Side-chain replacements in an antibody Fv against a YheU family protein

The target is a YheU family protein from Gammaproteobacteria: MEVPAANLAPETLRAIIESYIVREGTDYGEADYSLDNKVDQVKRQLERGEVLLMWDEVLESCNLITKAQWQRYLAESKAE

The starting Fv is: VH: QITLKESGPTLVKPTQTLTLTCTFSGFSLSTLFAGVSWIRQPPGKALEWLASIDWEDDKSYNPSLKSRLTVTKDTSKNQVVLTMTNMDPVDTATYYCARDTFQIFVYWGQGTLVTVSS VL: DIQMTQSPSSLSTSVGDRVTITCRASQDVVFMLAWYQQKPGKAPKLLIYDTSKLFSGVASRFSGSGSGTDFTFTISSLQPEDVATYFCQQYLYSPTTFGQGTKLEIK

Predicted starting complex, target first:
Amino acid sequence: MEVPAANLAPETLRAIIESYIVREGTDYGEADYSLDNKVDQVKRQLERGEVLLMWDEVLESCNLITKAQWQRYLAESKAE
Amino acid sequence: QITLKESGPTLVKPTQTLTLTCTFSGFSLSTLFAGVSWIRQPPGKALEWLASIDWEDDKSYNPSLKSRLTVTKDTSKNQVVLTMTNMDPVDTATYYCARDTFQIFVYWGQGTLVTVSS
Amino acid sequence: DIQMTQSPSSLSTSVGDRVTITCRASQDVVFMLAWYQQKPGKAPKLLIYDTSKLFSGVASRFSGSGSGTDFTFTISSLQPEDVATYFCQQYLYSPTTFGQGTKLEIK
């Protein structure tokens, strides 16, 4: 279930975004830029719908997924 | 209700390969954000993360042990399998599998003690 | 690897006392820190994640605080069932790493 980013405290959203950056990226070249810049890039992706904020039922909290990952997930669920 | 259970041999000899199976219920590894991790605890010592596998079949390994570890899943059976080669007495530990979300270990199996001795 | 250093290594206090355990990360882990309780012969149990969020069903006497490299775990009023070893864990950087534990006993 998608969750609006505006419903989260800024520090909670930032921590989710930082975790996402680690999962989706590598720690080289681009890591020399401030983490703030990477967080801002993800915030803009959220605003554009390129990354989605989704509910994690086990932790009862939010996680990020790319729109492409979400579309693949939906397609696999339909095939069943 | 999420449950996990480790199964496999409790005694292995040095140099043998250990294979452990985590059988779980209450979730599937096709579930969004679902992961299963293997963690061990030598007697009286700290927990050590070994390996993880997630809903996208992404695998990760503790770098200090990576050459000895393989993790696989069978989503239709709700199972995750850990293989660890070249066992040594220092690998004697309780081995746990856990349901995780990105390395937060929310639900744990009861653990299985594996003793490595000749 | 990120070293997690807990203090103290053990403590013994009375029922009703306030208990404080600290955890220090060798690098900035922002807020990606969890606390676990482990009773003898049992698997760890998640208490707190993301520094201060209580996991579902965990008693409100448990709390966490901190940021960056320095984190604190608190039991506001110690209960007999809280006798256990407590571990911190950072999960921002791979490999995820755990503290050595703090053994809590009742006098």
């Amino acid at each position: 279930m998608e969750v609006p980013a505006a419903n989260l405290a800024p520090e909670t959203l930032r921590a989710i975004i930082e975790s996402y950056i680690v999962r989706e990226g590598t720690d080289y070249g681009e890591a020399d830029y401030s983490l703030d810049n990477k967080v801002d890039q993800v915030k803009r992706q959220l605003e554009r719908g390129e990354v989605l904020l989704m509910w994690d039922e086990v932790l009862e909290s939010c996680n990020l997924i790319t729109k492409a990952q979400w579309q693949r997930y939906l397609a696999e669920s339909k095939a069943e | 209700q999420i449950t996990l259970k480790e199964s496999g041999p409790t005694l292995v000899k040095p140099t043998q390969t250990l294979t452990l199976t985590c059988t779980f219920s209450g979730f599937s590894l096709s579930t969004l954000f679902a992961g299963v991790s293997w963690i061990r605890q030598p007697p009286g010592k700290a927990l050590e993360w070994l390996a993880s596998i997630d809903w996208e079949d992404d695998k990760s390994y503790n770098p200090s042990l990576k050459s000895r570890l393989t993790v696989t899943k069978d989503t239709s059976k709700n199972q995750v399998v850990l293989t660890m080669t070249n066992m040594d007495p220092v690998d004697t530990a309780t081995y746990y599998c856990a349901r995780d979300t990105f390395q937060i270990f929310v639900y744990w199996g009861q653990g299985t003690l594996v003793t490595v001795s000749s | 690897d990120i070293q997690m250093t807990q203090s103290p290594s053990s403590l013994s206090t009375s029922v009703g006392d306030r208990v404080t355990i600290t955890c220090r990360a060798s690098q900035d882990v922002v807020f990606m820190l969890a606390w676990y309780q482990q009773k003898p012969g049992k698997a760890p149990k998640l208490l707190i994640y993301d520094t201060s969020k209580l996991f579902s069903g965990v008693a409100s006497r448990f709390s966490g605080s901190g940021s960056g490299t320095d984190f604190t775990f608190t039991i506001s009023s110690l209960q007999p069932e809280d006798v256990a070893t407590y571990f911190c864990q950072q999960y921002l950087y791979s490999p995820t790493t755990f503290g050595q534990g703090t053994k809590l006993e009742i006098k």

The site combines a helical stretch from A15 to R23, two strands (M54 to D56, and E60 to I65) joined by the E57/V58/L59 loop, and a later helix carrying Q69, W70, R72 and Y73. Target residues have no prefix, while H: and L: mark the binder's heavy and light chains, each numbered sequentially rather than by an antibody scheme.

All structures and outcomes here are model predictions, and none comes from an experiment. Each candidate is built on and compared with the parent, meaning the best design so far.

1. The first candidate combines H:K59I in CDR-H2 with L:F31M in CDR-L1. The starting Fv has no reliable placement on the target, so the old residues have no contacts to report. Swapping in this pair is predicted to leave the Fv a far stronger binder, and it becomes the parent. L:M31 lies against E18 and V22, while H:I59 makes no consistent contact. A flexible methionine may fit that helix better than a rigid ring, but the two replacements arrive together and neither can take sole credit.

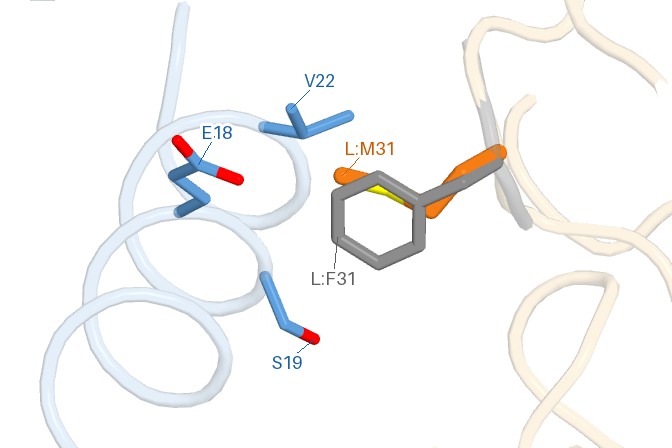
L:F31M beside E18, S19 and V22, with the old binder overlaid on the new pose (old side chain gray, new one orange, target residues blue). Here and below, any dashes link polar atoms that lie close in one sampled model; some don't hold up in repeat predictions, and the text doesn't count them.

2. H:F102W enlarges a CDR-H3 ring that rests on R23. For this binder, the replacement is predicted to hinder binding, so the parent stays. The tryptophan keeps R23 and reaches N63, but neighbouring H:T101 loses its contact with V58. The bulkier indole may gain its reach by disturbing the rest of the loop.

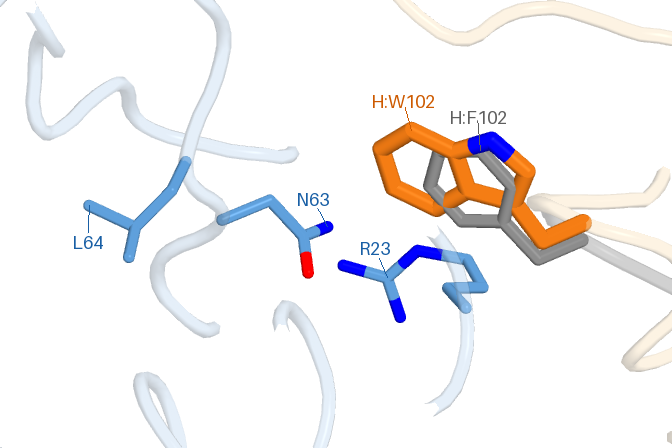
H:F102W with target residues R23, N63 and L64.

3. L:Y49T changes a framework tyrosine that sits against L59. Modelled in complex with the target, this variant is seemingly a weaker binder and is set aside. Threonine only grazes L59, probably because it is too short to cover the leucine as the ring does. Elsewhere, new contacts form with Q69, N63 and V58, but H:S30 and H:W55 let go of Y73, and H:F33 leaves target W55.

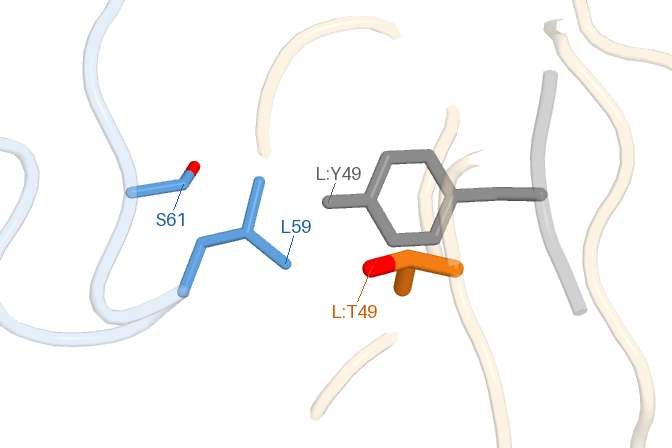
L:Y49T with target residues L59 and S61.

4. H:V106A trims a CDR-H3 valine that touches V58. Where this replacement is made, computed affinity slips, and the valine is kept. Alanine hardly reaches V58, and H:T101 loses its hydrogen bond and packing with D56. Gains elsewhere, including H:Y107 on V58, apparently do not compensate. The valine likely both covers V58 and helps position the loop.

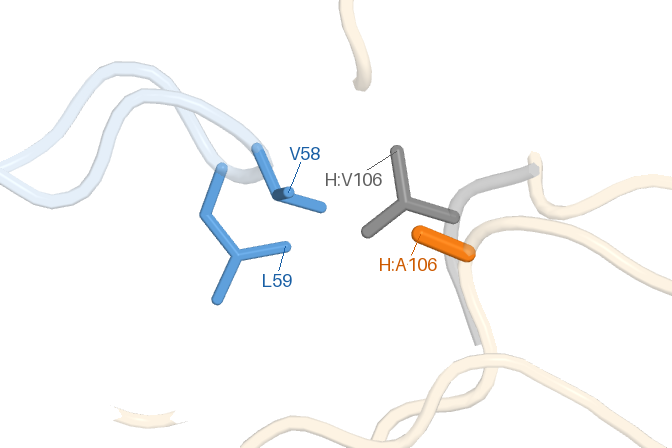
H:V106A with target residues V58 and L59.

5. H:Q103M replaces a CDR-H3 glutamine that has no lasting contact with the target. Predicted binding goes up, and this candidate becomes the parent. Methionine has no lasting contact either, although H:L32 picks up I65, H:Y107 picks up V58, and H:F33 loses target W55. Direct contacts do not explain the gain, which might come from the shape of the loop.

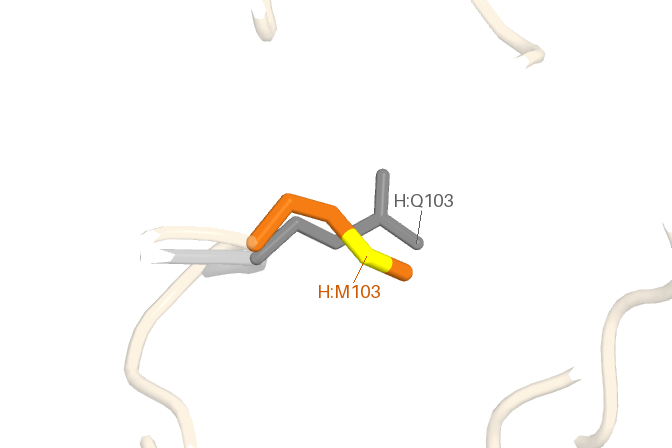
H:Q103M, with no target residue near enough to be drawn.

6. This candidate pairs H:L32I in CDR-H1 with H:F102L. In the parent, H:L32 nestles among M54, I65, W70 and Y73, and H:F102 lies on R23. Swapping in both is expected to leave a far weaker binder, so neither is kept. H:I32 loses I65, H:L102 still meets R23, and H:V106 adds L59. Branching closer to the backbone may suit the hydrophobic patch poorly, though losing the ring at H:102 could also be responsible.

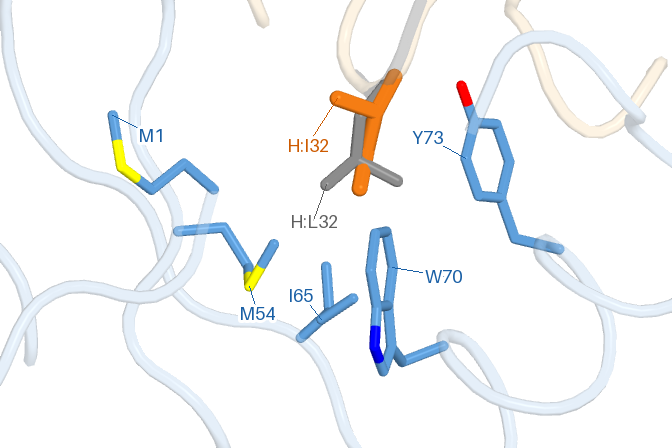
H:L32I among target residues M1, M54, I65, W70 and Y73.

7. H:R99I changes a CDR-H3 arginine that leans on V58. The replacement helps modelled binding and is carried into the new parent. Isoleucine touches the same valine, and H:F102 now also reaches N63. A compact hydrophobic side chain is plausibly a better partner for V58, since it offers contact without the cost of partly burying a charge.

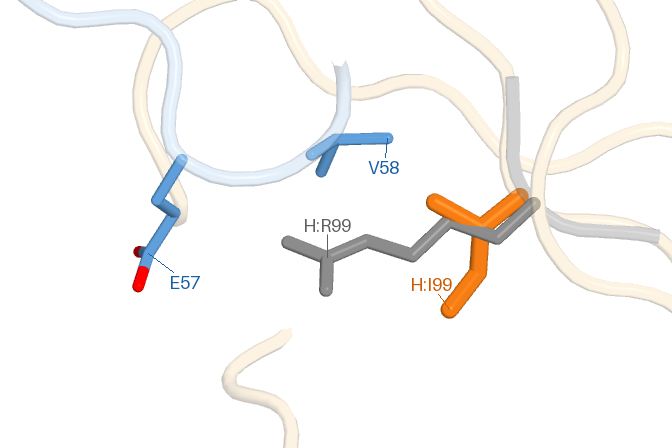
H:R99I with target residues E57 and V58.

8. H:S30T in CDR-H1 comes with L:L92F in CDR-L3. The serine has a backbone hydrogen bond to Y73, and the leucine only brushes V22. In the modelled complex this variant appears to bind more weakly, and the parent stands. The Y73 bond survives and L:F92 settles onto V22, but L:M31 loses E18 and V22, and H:F102 loses N63. The new ring may crowd out the methionine, although a cost from the threonine cannot be excluded.

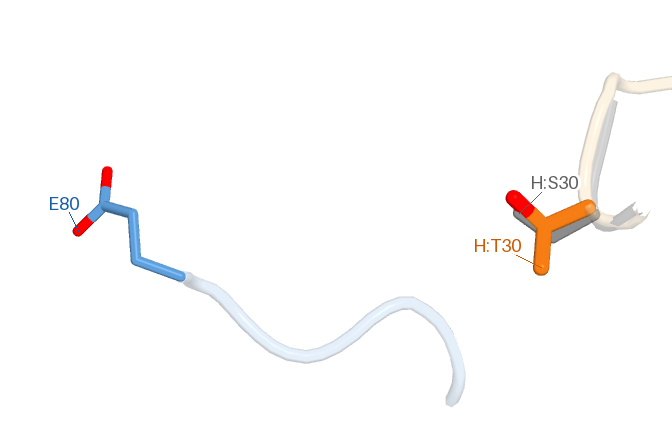
H:S30T with target residue E80.

9. L:F55W enlarges a CDR-L2 phenylalanine that presses on L59. With this replacement, predicted affinity falls steeply, so phenylalanine stays. Tryptophan touches both V58 and L59, yet L:S56 no longer packs against E60, nor L:M31 against E18. The larger ring probably nudges the light chain out of its fit. As in candidate 2, a local gain in contact comes with losses elsewhere.

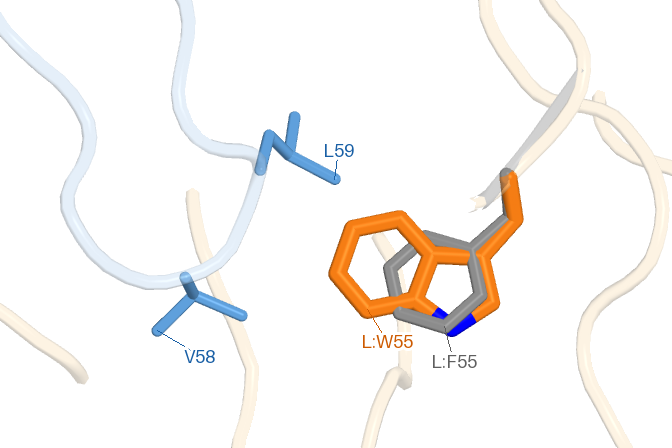
L:F55W beside V58 and L59, with the old binder overlaid on the new pose.

10. H:F102L is now made alone, in a parent whose ring touches R23 and N63. What happens to computed binding is that it goes down, and the parent is retained. Leucine keeps R23 but misses N63. That contact cannot be the whole story, because tryptophan makes it and also fares worse, so phenylalanine's size and flat shape seem to matter. The drop is smaller than in candidate 6, which suggests that H:L32I adds its own cost there, though the parents differ.

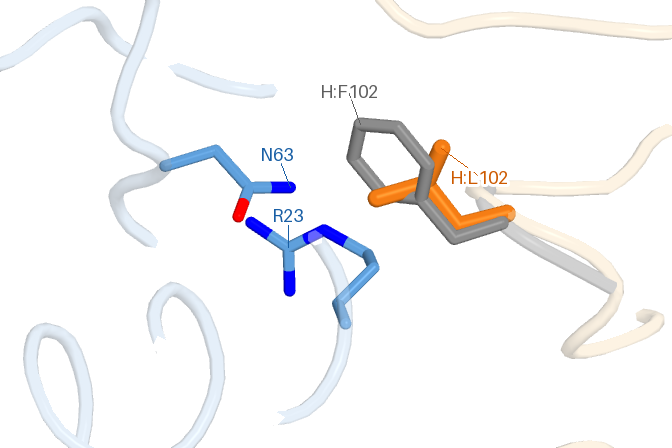
H:F102L with target residues R23 and N63.

11. H:S30F puts a ring in place of the serine that has the backbone hydrogen bond to Y73. Swapping it in is predicted to leave an about equally good binder, and the parent is unchanged. The bond persists, and the phenylalanine adds contact with E80. A backbone interaction can tolerate different side chains, and touching the probably mobile end of the target chain may be worth little.

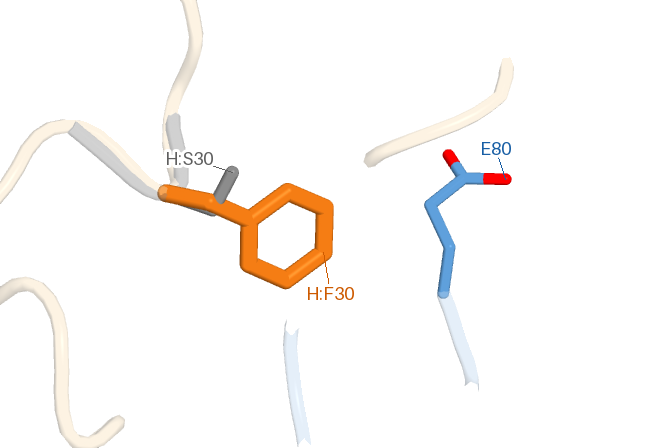
H:S30F with target residue E80.

12. H:L32Q is combined with H:I104L in CDR-H3. In this parent, H:L32 contacts M54, W70 and Y73, and H:I104 contacts L59. For this binder, the pair severely hinders predicted binding and is dropped. The Fv no longer takes a dependable position, so no new contacts can be read. A polar amide in a hydrophobic patch is a likely cost, but the altered branching beside L59 may contribute too.

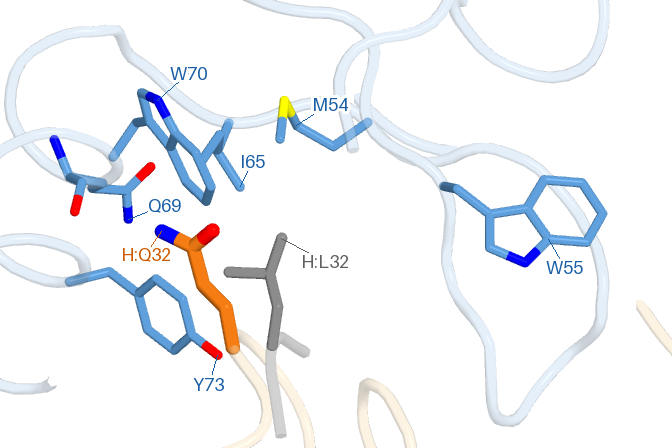
H:L32Q overlaid on the parent's pose, with M54, W55, I65, Q69, W70 and Y73.

13. H:F33I replaces a CDR-H1 ring that spans M54, D56, N63, L64 and I65. Modelled with the target, the variant is seemingly a far weaker binder and goes no further. It has no trustworthy docked arrangement, and here a single replacement is responsible. The broad ring probably anchors the Fv across both strands in a way that isoleucine cannot.

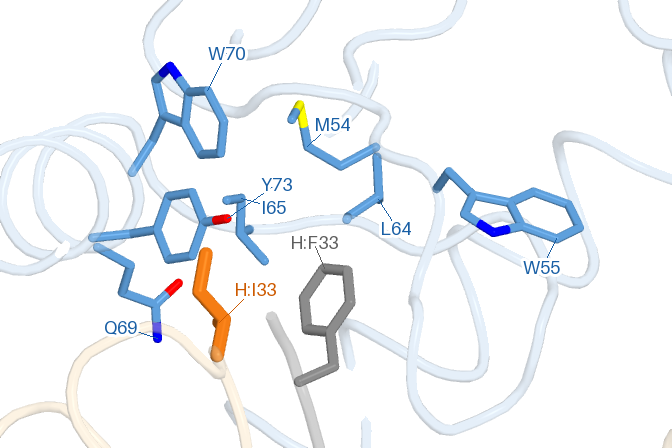
H:F33I with target residues M54, W55, L64, I65, Q69, W70 and Y73.

14. H:T101L in CDR-H3 is paired with L:M31F, which restores the starting residue. The threonine hydrogen-bonds to D56 and lies against D56 and L59, while the methionine covers E18 and V22. Where both replacements are made, expected affinity drops sharply, and the parent stays. No reliable complex emerges. Leucine has no hydroxyl to offer D56, and L:F31 is also present in the similarly unplaced starting Fv, so either or both could be at fault.

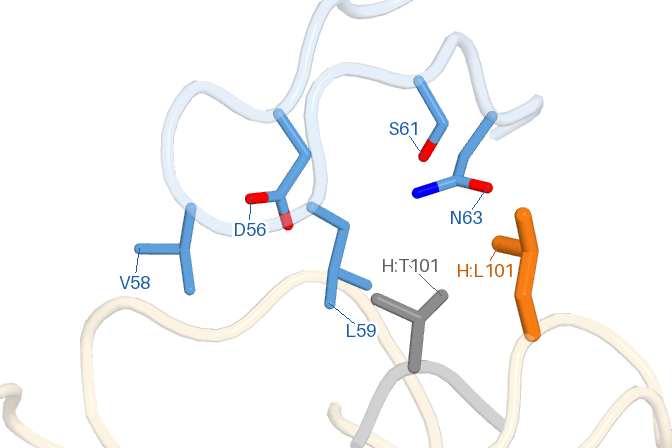
H:T101L with target residues D56, V58, L59, S61 and N63.

15. H:T101N and H:Y107N replace that same threonine at D56 and L59, along with a CDR-H3 tyrosine resting on V58. Predicted binding goes down a long way, and neither is adopted. The Fv shifts on the target, neither asparagine holds a contact, H:F33 loses L64, and H:I104 loses L59. Polarity alone may not substitute for threonine's geometry, but that effect cannot be separated from removing the tyrosine ring.

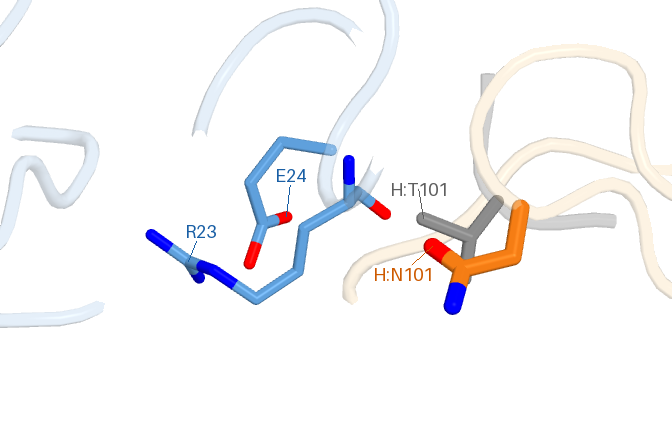
H:T101N with R23 and E24, the old binder overlaid on the new pose.

16. L:V30F enlarges a CDR-L1 valine that touches V22. Swapping it in leaves predicted binding about where it is, so the parent is kept. Phenylalanine meets the same V22 and finds no other partner. The position probably lies at the rim, where extra bulk can point toward solvent.

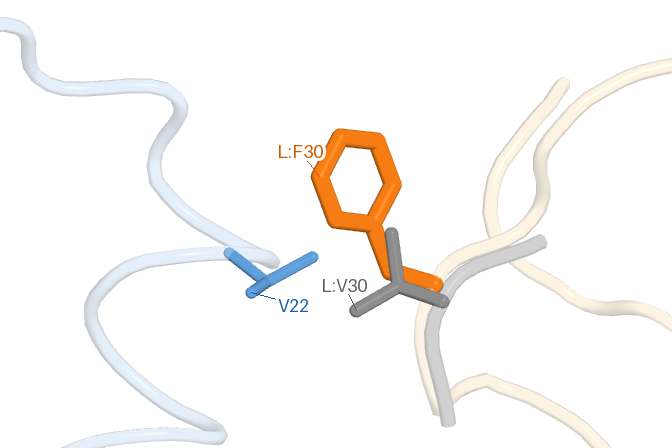
L:V30F with target residue V22.

The best design overall is candidate 7, which carries H:K59I, H:R99I, H:Q103M and L:F31M and is predicted to bind far better than the start, with a confidently modelled interface.

Its sequence is: VH: QITLKESGPTLVKPTQTLTLTCTFSGFSLSTLFAGVSWIRQPPGKALEWLASIDWEDDISYNPSLKSRLTVTKDTSKNQVVLTMTNMDPVDTATYYCAIDTFMIFVYWGQGTLVTVSS VL: DIQMTQSPSSLSTSVGDRVTITCRASQDVVMMLAWYQQKPGKAPKLLIYDTSKLFSGVASRFSGSGSGTDFTFTISSLQPEDVATYFCQQYLYSPTTFGQGTKLEIK

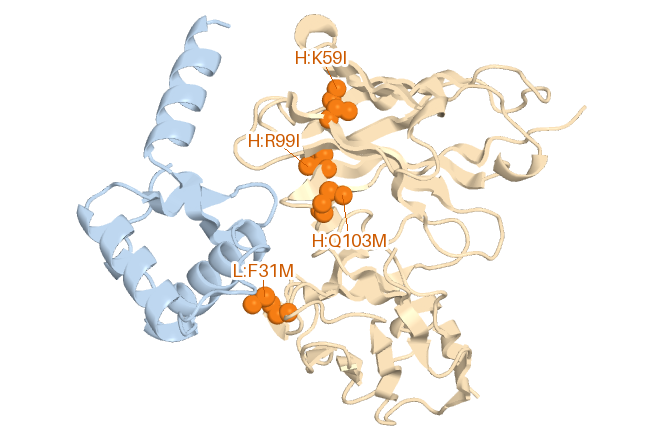
The whole final complex, with the target pale blue, the binder pale orange and the side chains that differ from the start as orange spheres.

The predictions favor a binder that covers the target's hydrophobic surfaces with closely fitted side chains. On the strands and later helix, that means an aromatic ring at H:33 over M54 and N63 to I65, and probably leucine at H:32 against M54, W70 and Y73. Around V58 and L59, they favor aliphatic H:I99 and H:V106 together with aromatic L:Y49 and L:F55. H:I104 and H:Y107 join this cluster, though they are changed only in pairs. On the first helix, phenylalanine is the preferred residue tried at H:102 against R23, and L:M31 appears to suit E18 and V22. Methionine is also favored over glutamine at H:103, without a steady contact of its own.

Polar contacts accompany this packing. H:T101 bonds to D56 and looks worth keeping, again on paired evidence. The H:E56 salt bridge to R72 and the hydrogen bonds from L:D50 to S19 and from L:S56 to E60 are modelled, but those binder residues are never varied.

The predictions argue against shrinking H:F33, H:F102, H:V106 or L:Y49, against tryptophan at H:102 or L:55, and against arginine at H:99 beside V58. H:30 and L:30 accept a larger ring but gain nothing from it. On this target, an added contact is no guarantee of better predicted binding, especially when it displaces contacts already in place.